Mutational analysis of a nanobody against a DUF2493 protein

The target is a DUF2493 domain-containing protein from Paenibacillus.

Target sequence: MTTIAIFGSRHYPKLNLVVEYVKSLSDDTIVISRGTRGVDHVAHVTAHFRGLLSRQFPAKYNENGNSAIYLSNVQVVSEAEMLVAFWDGKSTGTLQTIEVGYQHEKPVTIYGPDGEILENPLLT

Starting nanobody, numbered sequentially along the chain: QVQLVESGGGLVQAGGSLRLSCAASERISRFGVMGWFRQAPGKEREFVAAISKDGDTTDYADSVKGRFTISRDNNKNTISLQMNSLKPEDTAVYYCAARFLQLRNRGPEFFFHWGQGTQVTVSS

Predicted complex (target, then binder):
């Protein structure tokens, strides 16, 4: 069983690419996400239709207050063997999860708004 | 987990110089971008300068170009901001900031690791 975190921008422009990505996964894949709308939701639903296990680690504001988003990110990153992000080029929530991934030294693949893999590093 | 600590702030006469330093708990070679922001009373935190991972690319706000120089010292594991020809409008709290991704975005929302700040006061 391979555990892959799949997450991304709420308004990722090409959600069909998320569907195709999840459809391409091996049968022994576990999909995990933050449980947000957009990419995370599409990954979860597509995994379900494929018969894959899918787990969500949403932010728990009532329990964790101001730390809820960070702790959700840590749960996702800690459980995952690798991270796959679909980033619209703007959203900071997706970048926060990616940053936690790098901090925990996990492999990260980033798909940009046009579906191309963004090579690390990109200049600012 | 990542800690950034600024030093070198103080009071200086207009036309004078100061050098700020920022020490990191991580190897600075891990960060894709490090930089400086500032916040004057009653104003939004604003971008000052950034430097890329390899030091080859620098970026400056228009208000400081030609007066401020950002640099990195891998041996000391620090970045620095040399501030020359200081003006009263440069008075602010100066923050060191960092991120792992090599993005081009200047906004503070794209930086995920911050110091506590150091006060710079320029008197006339």
């Amino acid at each position: 069983m391979t555990t892959i975190a799949i997450f991304g921008s709420r308004h990722y422009p090409k959600l069909n690419l998320v569907v195709e990505y999840v459809k391409s996964l091996s049968d022994d894949t576990i999909v995990i996400s933050r449980g947000t709308r957009g990419v995370d939701h599409v990954a979860h639903v597509t995994a379900h239709f494929r018969g894959l296990l899918s787990r969500q680690f949403p932010a728990k504001y009532n329990e964790n207050g101001n730390s809820a988003i960070y702790l959700s990110n840590v749960q996702v990153v800690s459980e995952a063997e690798m991270l796959v992000a679909f980033w619209d080029g703007k959203s900071t929530g997706t970048l926060q999860t990616i940053e936690v991934g790098y901090q925990h030294e996990k492999p990260v693949t980033i798909y940009g708004p046009d579906g191309e893999i963004l090579e690390n590093p990109l200049l600012t | 987990q990542v800690q950034l600590v600024e030093s070198g702030g103080g009071l200086v006469q207009a036309g004078g110089s100061l050098r700020l330093s920022c020490a990191a708990s991580e190897r600075i070679s891990r960060f894709g971008v490090m930089g400086w922001f500032r916040q004057a009373p009653g104003k939004e935190r604003e971008f000052v300068a950034a430097i890329s991972k390899d030091g080859d690319t620098t970026d400056y706000a228009d208000s400081v170009k030609g007066r401020f120089t950002i640099s990195r010292d891998n041996n000391k594991n620090t970045i620095s901001l040399q501030m020359n020809s200081l003006k009263p409008e440069d008075t602010a709290v100066y923050y060191c900031a960092a991120r792992f991704l090599q993005l081009r975005n200047r906004g503070p929302e794209f930086f995920f690791h911050w110091g506590q700040g150091t006060q710079v006061t320029v008197s006339s």

All structures and effects on binding described here come from computation, and none has been measured in an experiment.

1. The starting nanobody serves as the reference until a variant improves on it. The first variant changes R to Y at position 30, R to N at position 99 and Q to V at position 102. In CDR1, R30 hydrogen-bonds to the backbone of target Y102. In CDR3, R99 grazes target E99, while Q102 lies against target P121 and L122 and pairs its backbone with target L122 and L123. The variant is predicted to bind far worse. It has no reliable modelled pose, so the cause cannot be traced.

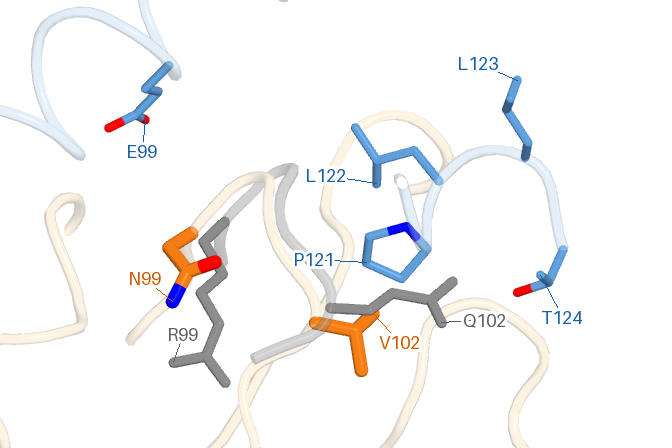
Binder mutations Q to V at position 102 and R to N at position 99, with old side chains gray, new ones orange, and target E99 and P121 through T124 blue. Here and below, any dashes link polar atoms that lie close in one sampled model; the text follows the consensus of the predictions, so the two can differ.

2. This variant changes L to P at position 101, F to Y at position 110 and H to Y at position 113. L101 contacts target L95, I98 and Y102, and F110 contacts target T92 and L95. H113 and the L101 backbone both hydrogen-bond to target E99. The combination is predicted to be deleterious. Both tyrosines form hydrogen bonds, but the pose shifts and P101 touches only target Y102. Proline lacks an amide hydrogen to donate to target E99, which probably contributes.

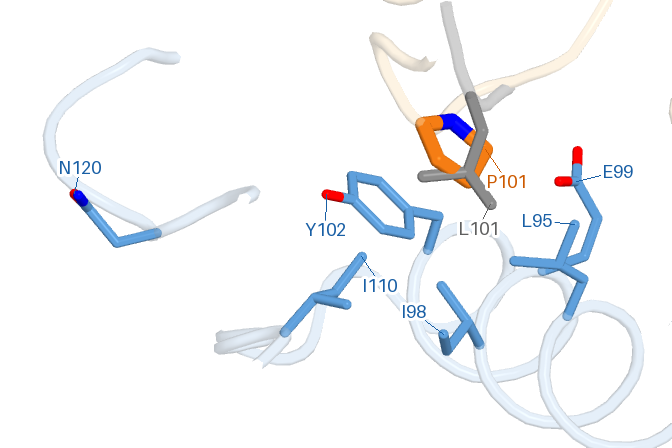
L to P at position 101, with target L95, I98, E99 and Y102.

3. The mutations are R to L at position 30, S to I at position 52 and L to H at position 101. R30 and L101 both contact target Y102, whereas S52 in CDR2 has no lasting contact. Binding is predicted to be far worse. No dependable pose emerges, though polar histidine may be a poor match for the nonpolar patch around target L95 and I98.

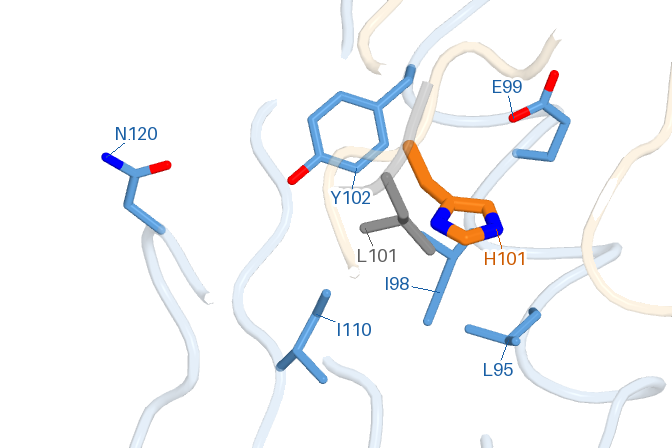
L to H at position 101, with target L95, I98, E99 and Y102.

4. Next come I to T at position 28, Q to P at position 102 and E to D at position 109. I28 makes no stable contact, Q102 pairs with the target's C-terminal tail, and E109 rests on target T92. This variant is predicted to bind worse. P102 meets target Y102 instead of the tail, D109 only brushes target T92, and binder L103 and F110 lose target L95 and T92, respectively. These losses may outweigh a new salt bridge from R30 to target E105.

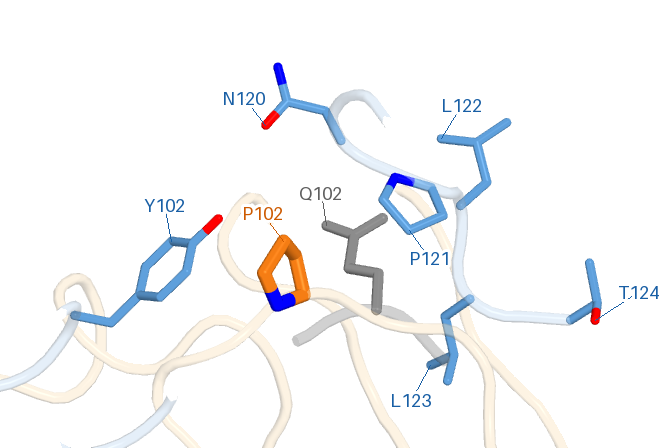
Q to P at position 102, with target Y102 and N120 through T124.

5. The variant combines D to S at position 54, Q to R at position 102 and F to Y at position 110. D54 has no regular partner, Q102 holds the target's tail, and F110 covers target T92 and L95. The set is predicted to be neutral. R102 releases the tail, while Y110 adds packing and a hydrogen bond to the backbone of target K90, so loss and gain may cancel.

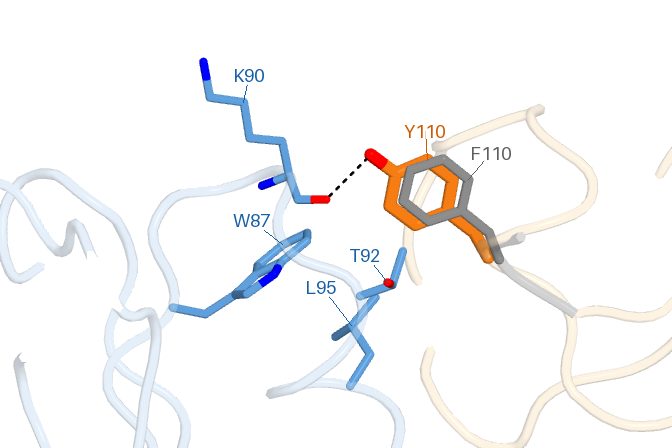
F to Y at position 110, with target W87, K90, T92 and L95.

6. Here the changes are R to Q at position 99, F to Y at position 100 and Q to R at position 102. R99 grazes target E99, F100 sits against target E99, Y102 and Q103, and Q102 meets the tail. The predicted effect is deleterious. Y100 preserves the phenylalanine's contacts, but R102 only skims the tail and L103 leaves target W87 and L95. Packing lost without compensation is a plausible cause.

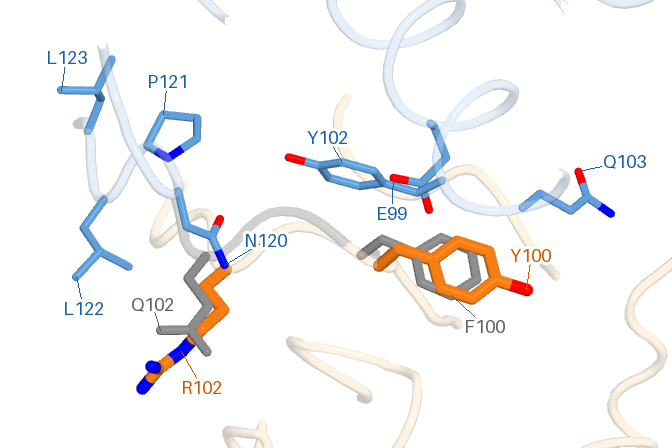
F to Y at position 100 and Q to R at position 102, with target E99, Y102, Q103 and P121.

7. This variant carries R to T at position 30, R to I at position 104 and F to I at position 110. R30 bonds to the backbone of target Y102, R104 touches target T124, and F110 covers target T92 and L95. Together the mutations are predicted to be strongly deleterious. The nanobody cannot be placed with confidence, so a need for the aromatic ring at position 110 is only one possible explanation.

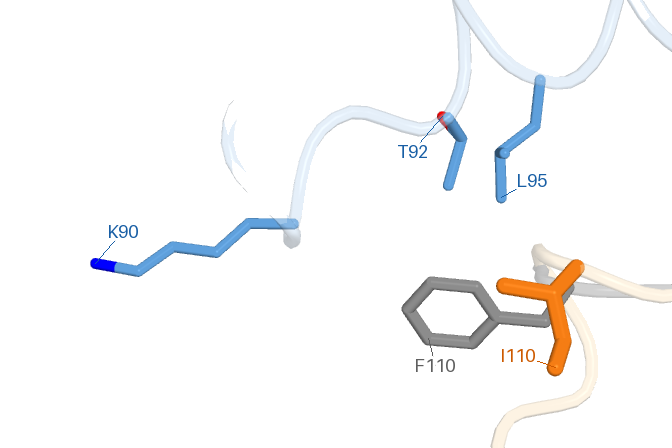
F to I at position 110, overlaid on the reference pose, with target K90, T92 and L95.

8. The mutations are L to Y at position 101 and R to V at position 104. L101 sits among target L95, I98 and Y102, and R104 against target T124. The variant is predicted to bind worse. Y101 retains the leucine's contacts, but V104 merely grazes target L123, and binder L103 and F110 each lose a packing partner. The bulkier tyrosine may keep the surrounding loop from settling.

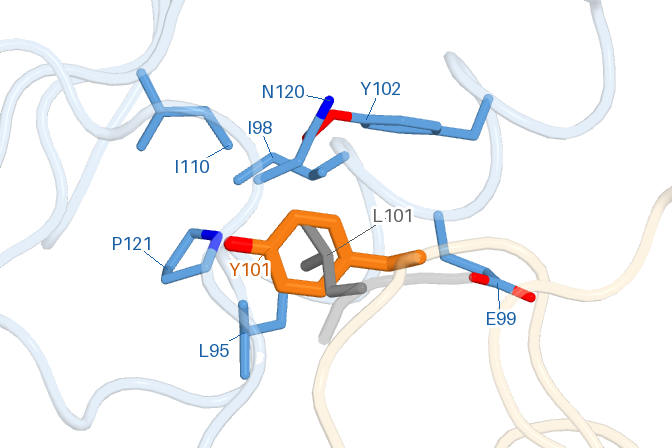
L to Y at position 101, with target L95, I98, E99 and Y102.

9. Q to V at position 102 is paired with N to P at position 105. Q102 makes backbone bonds to the tail, and N105 lightly touches target T124. Far worse binding is predicted. V102 keeps only its contact with target P121, and P105 has no stable partner. Branched valine and rigid proline both restrict the backbone, perhaps preventing it from following the tail.

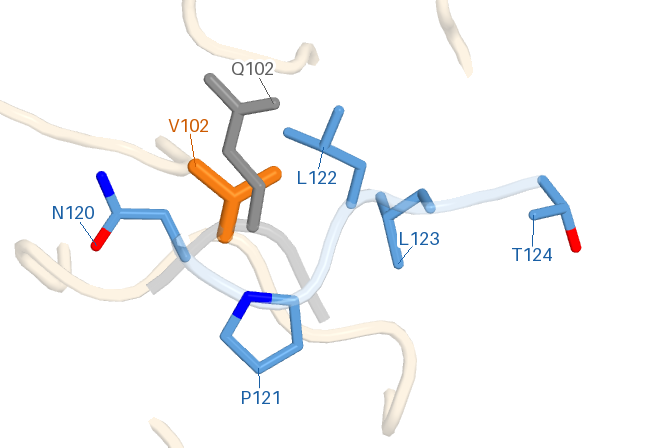
Q to V at position 102, with target N120 through T124.

10. This variant changes F to V at position 112 and H to E at position 113. F112 lies across target L95, Q96 and E99, and H113 hydrogen-bonds to that same glutamate. The pair is predicted to be strongly deleterious. Without a trustworthy pose, chemistry is the only guide: valine would cover less of the target helix, and E113 could repel target E99.

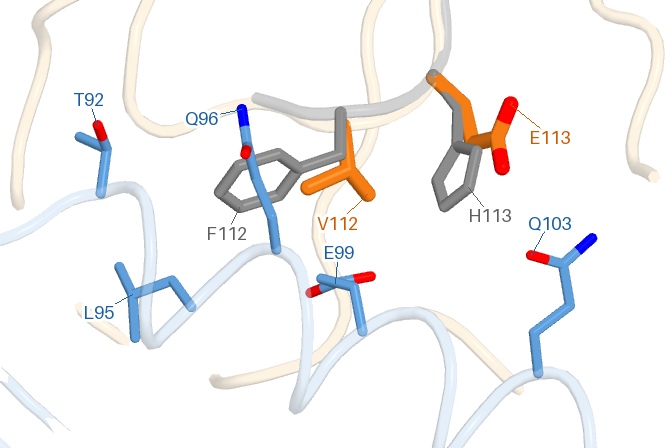
F to V at position 112 and H to E at position 113, overlaid on the reference pose, with target L95, Q96 and E99.

11. The changes are L to I at position 101 and N to R at position 105. L101 contacts target L95, I98 and Y102 and bonds to target E99, while N105 brushes target T124. The variant is predicted to bind better and becomes the reference. I101 keeps the leucine's contacts and, like H113, now packs against target E99. R105 hydrogen-bonds to the backbone of target G89. A closer aliphatic fit, arginine's longer reach or both may be responsible.

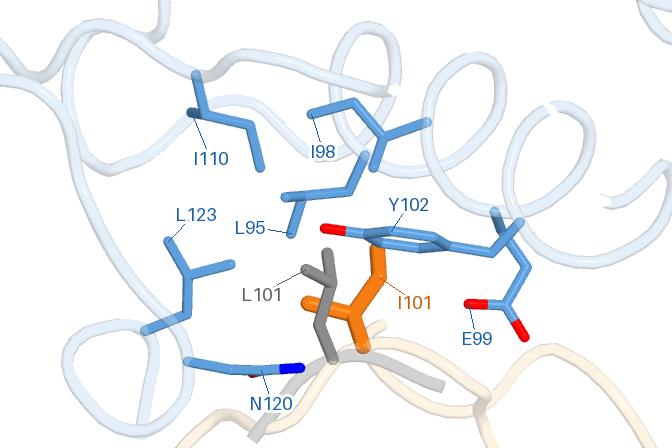
L to I at position 101, with target L95, I98, E99 and Y102.

12. The reference receives I to T at position 28, Q to P at position 102 and L to G at position 103. I28 has no stable contact, Q102 now only skims the tail, and L103 rests on target W87. The set is predicted to be beneficial and is carried forward. P102 lies against target Y102, R99 gains target L122, and I101 gains target P121 and L122. G103 makes little contact, and R30 and R105 lose their bonds to target Y102 and G89. The first two mutations also occur in variant 4, so context matters: flexible glycine may let the loop accommodate proline, although the reference also differs and E109 is retained here.

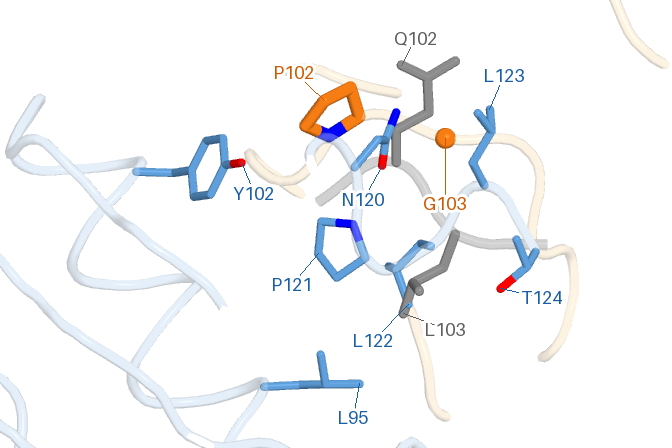
Q to P at position 102 and L to G at position 103, with target Y102 and N120 through T124.

13. The mutations are R to K at position 99, G to S at position 103 and R to K at position 105. R99 contacts target L122, and G103 grazes the tail. R105 lies along target L122 and T124, sharing a backbone bond with the former. Binding is predicted to be far worse, and no reliable pose is found. Charge is conserved, which suggests that arginine's shape or glycine's backbone freedom matters.

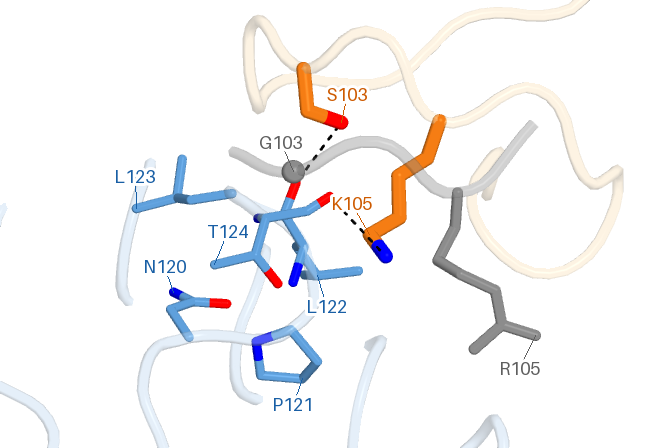
R to K at position 105 and G to S at position 103, with target N120 through T124.

14. This variant changes D to S at position 54 and D to S at position 56 in CDR2, and R to V at position 106 in CDR3. None of the old residues consistently touches the target. The variant is predicted to bind better and becomes the reference. The new residues make no lasting contact either, so contacts do not explain the gain.

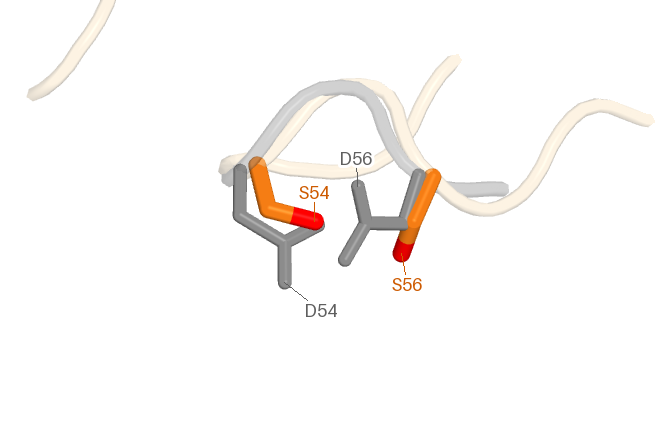
D to S at positions 54 and 56, with no target residue near enough to draw.

15. R to L at position 99 accompanies F to V at position 100. R99 touches target L122, while F100 spans target E99, Y102 and Q103 and bonds through its backbone to the glutamate. The mutations are predicted to be strongly deleterious. The pose is too uncertain to interpret, but valine may be too small to replace the ring, and losing R99 may also count.

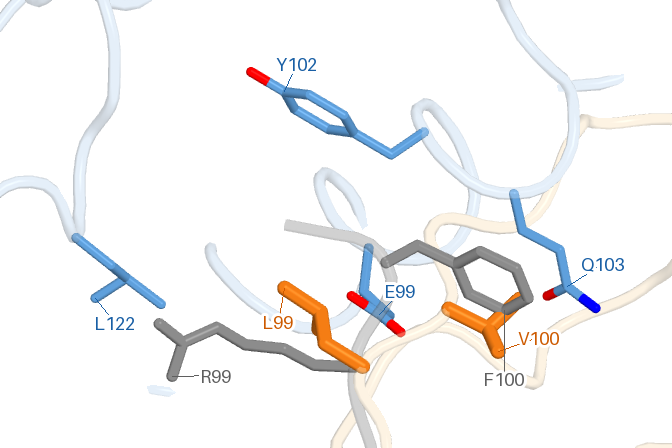
F to V at position 100 and R to L at position 99, overlaid on the reference pose, with target E99, Y102, Q103 and L122.

16. The changes are F to W at position 110 and F to L at position 112. F110 contacts target L95 and L122, and F112 contacts target L95, Q96 and E99. This variant is predicted to bind worse. W110 keeps both partners and binder E26 gains a hydrogen bond to target Q103, but L112 no longer reaches target L95. Reduced nonpolar cover may be the cause, though tryptophan's bulk could contribute.

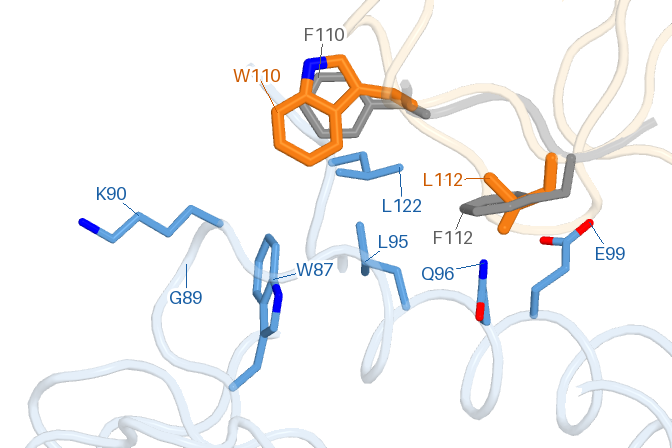
F to W at position 110 and F to L at position 112, with target L95, Q96, E99 and L122.

The best design is variant 14, which includes the mutations of variants 11 and 12. It has a confidently modelled interface and is predicted to bind far better than the starting nanobody.

Final sequence: QVQLVESGGGLVQAGGSLRLSCAASERTSRFGVMGWFRQAPGKEREFVAAISKSGSTTDYADSVKGRFTISRDNNKNTISLQMNSLKPEDTAVYYCAARFIPGRRVGPEFFFHWGQGTQVTVSS

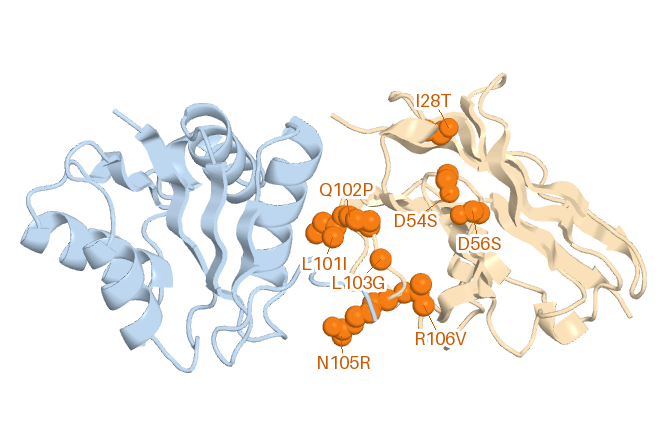
The final complex, with the target pale blue, the binder pale orange and side chains that differ from the start as orange spheres.

The predictions favor a binder whose CDR3 engages both the target helix from T92 to Q103 and the target's C-terminal tail. Target E99 is central, forming hydrogen bonds with binder H113 and the backbones of F100 and I101. Around it, the favored binder side chains are aromatic at positions 100, 110 and 112 and medium-sized and aliphatic at position 101. These cover nonpolar surface on target L95, I98, Y102 and L122. At the edges, binder R30 forms a salt bridge with target E105, and binder E109 rests on target T92.

The tail appears to call for a suitable loop shape. Binder P102 is favored in combination with G103, in a loop where R104 and R105 pair their backbones with the tail and R99 contacts target L122. Serines at positions 54 and 56 and valine at position 106 are favored as a group, without direct contact.

The predictions argue against proline, histidine or tyrosine at binder position 101, valine at position 102, smaller aliphatic residues in place of the three phenylalanines, an acid at position 113, and replacement of R30 or R99. Every variant carries more than one mutation, so each of these preferences is inferred from combinations.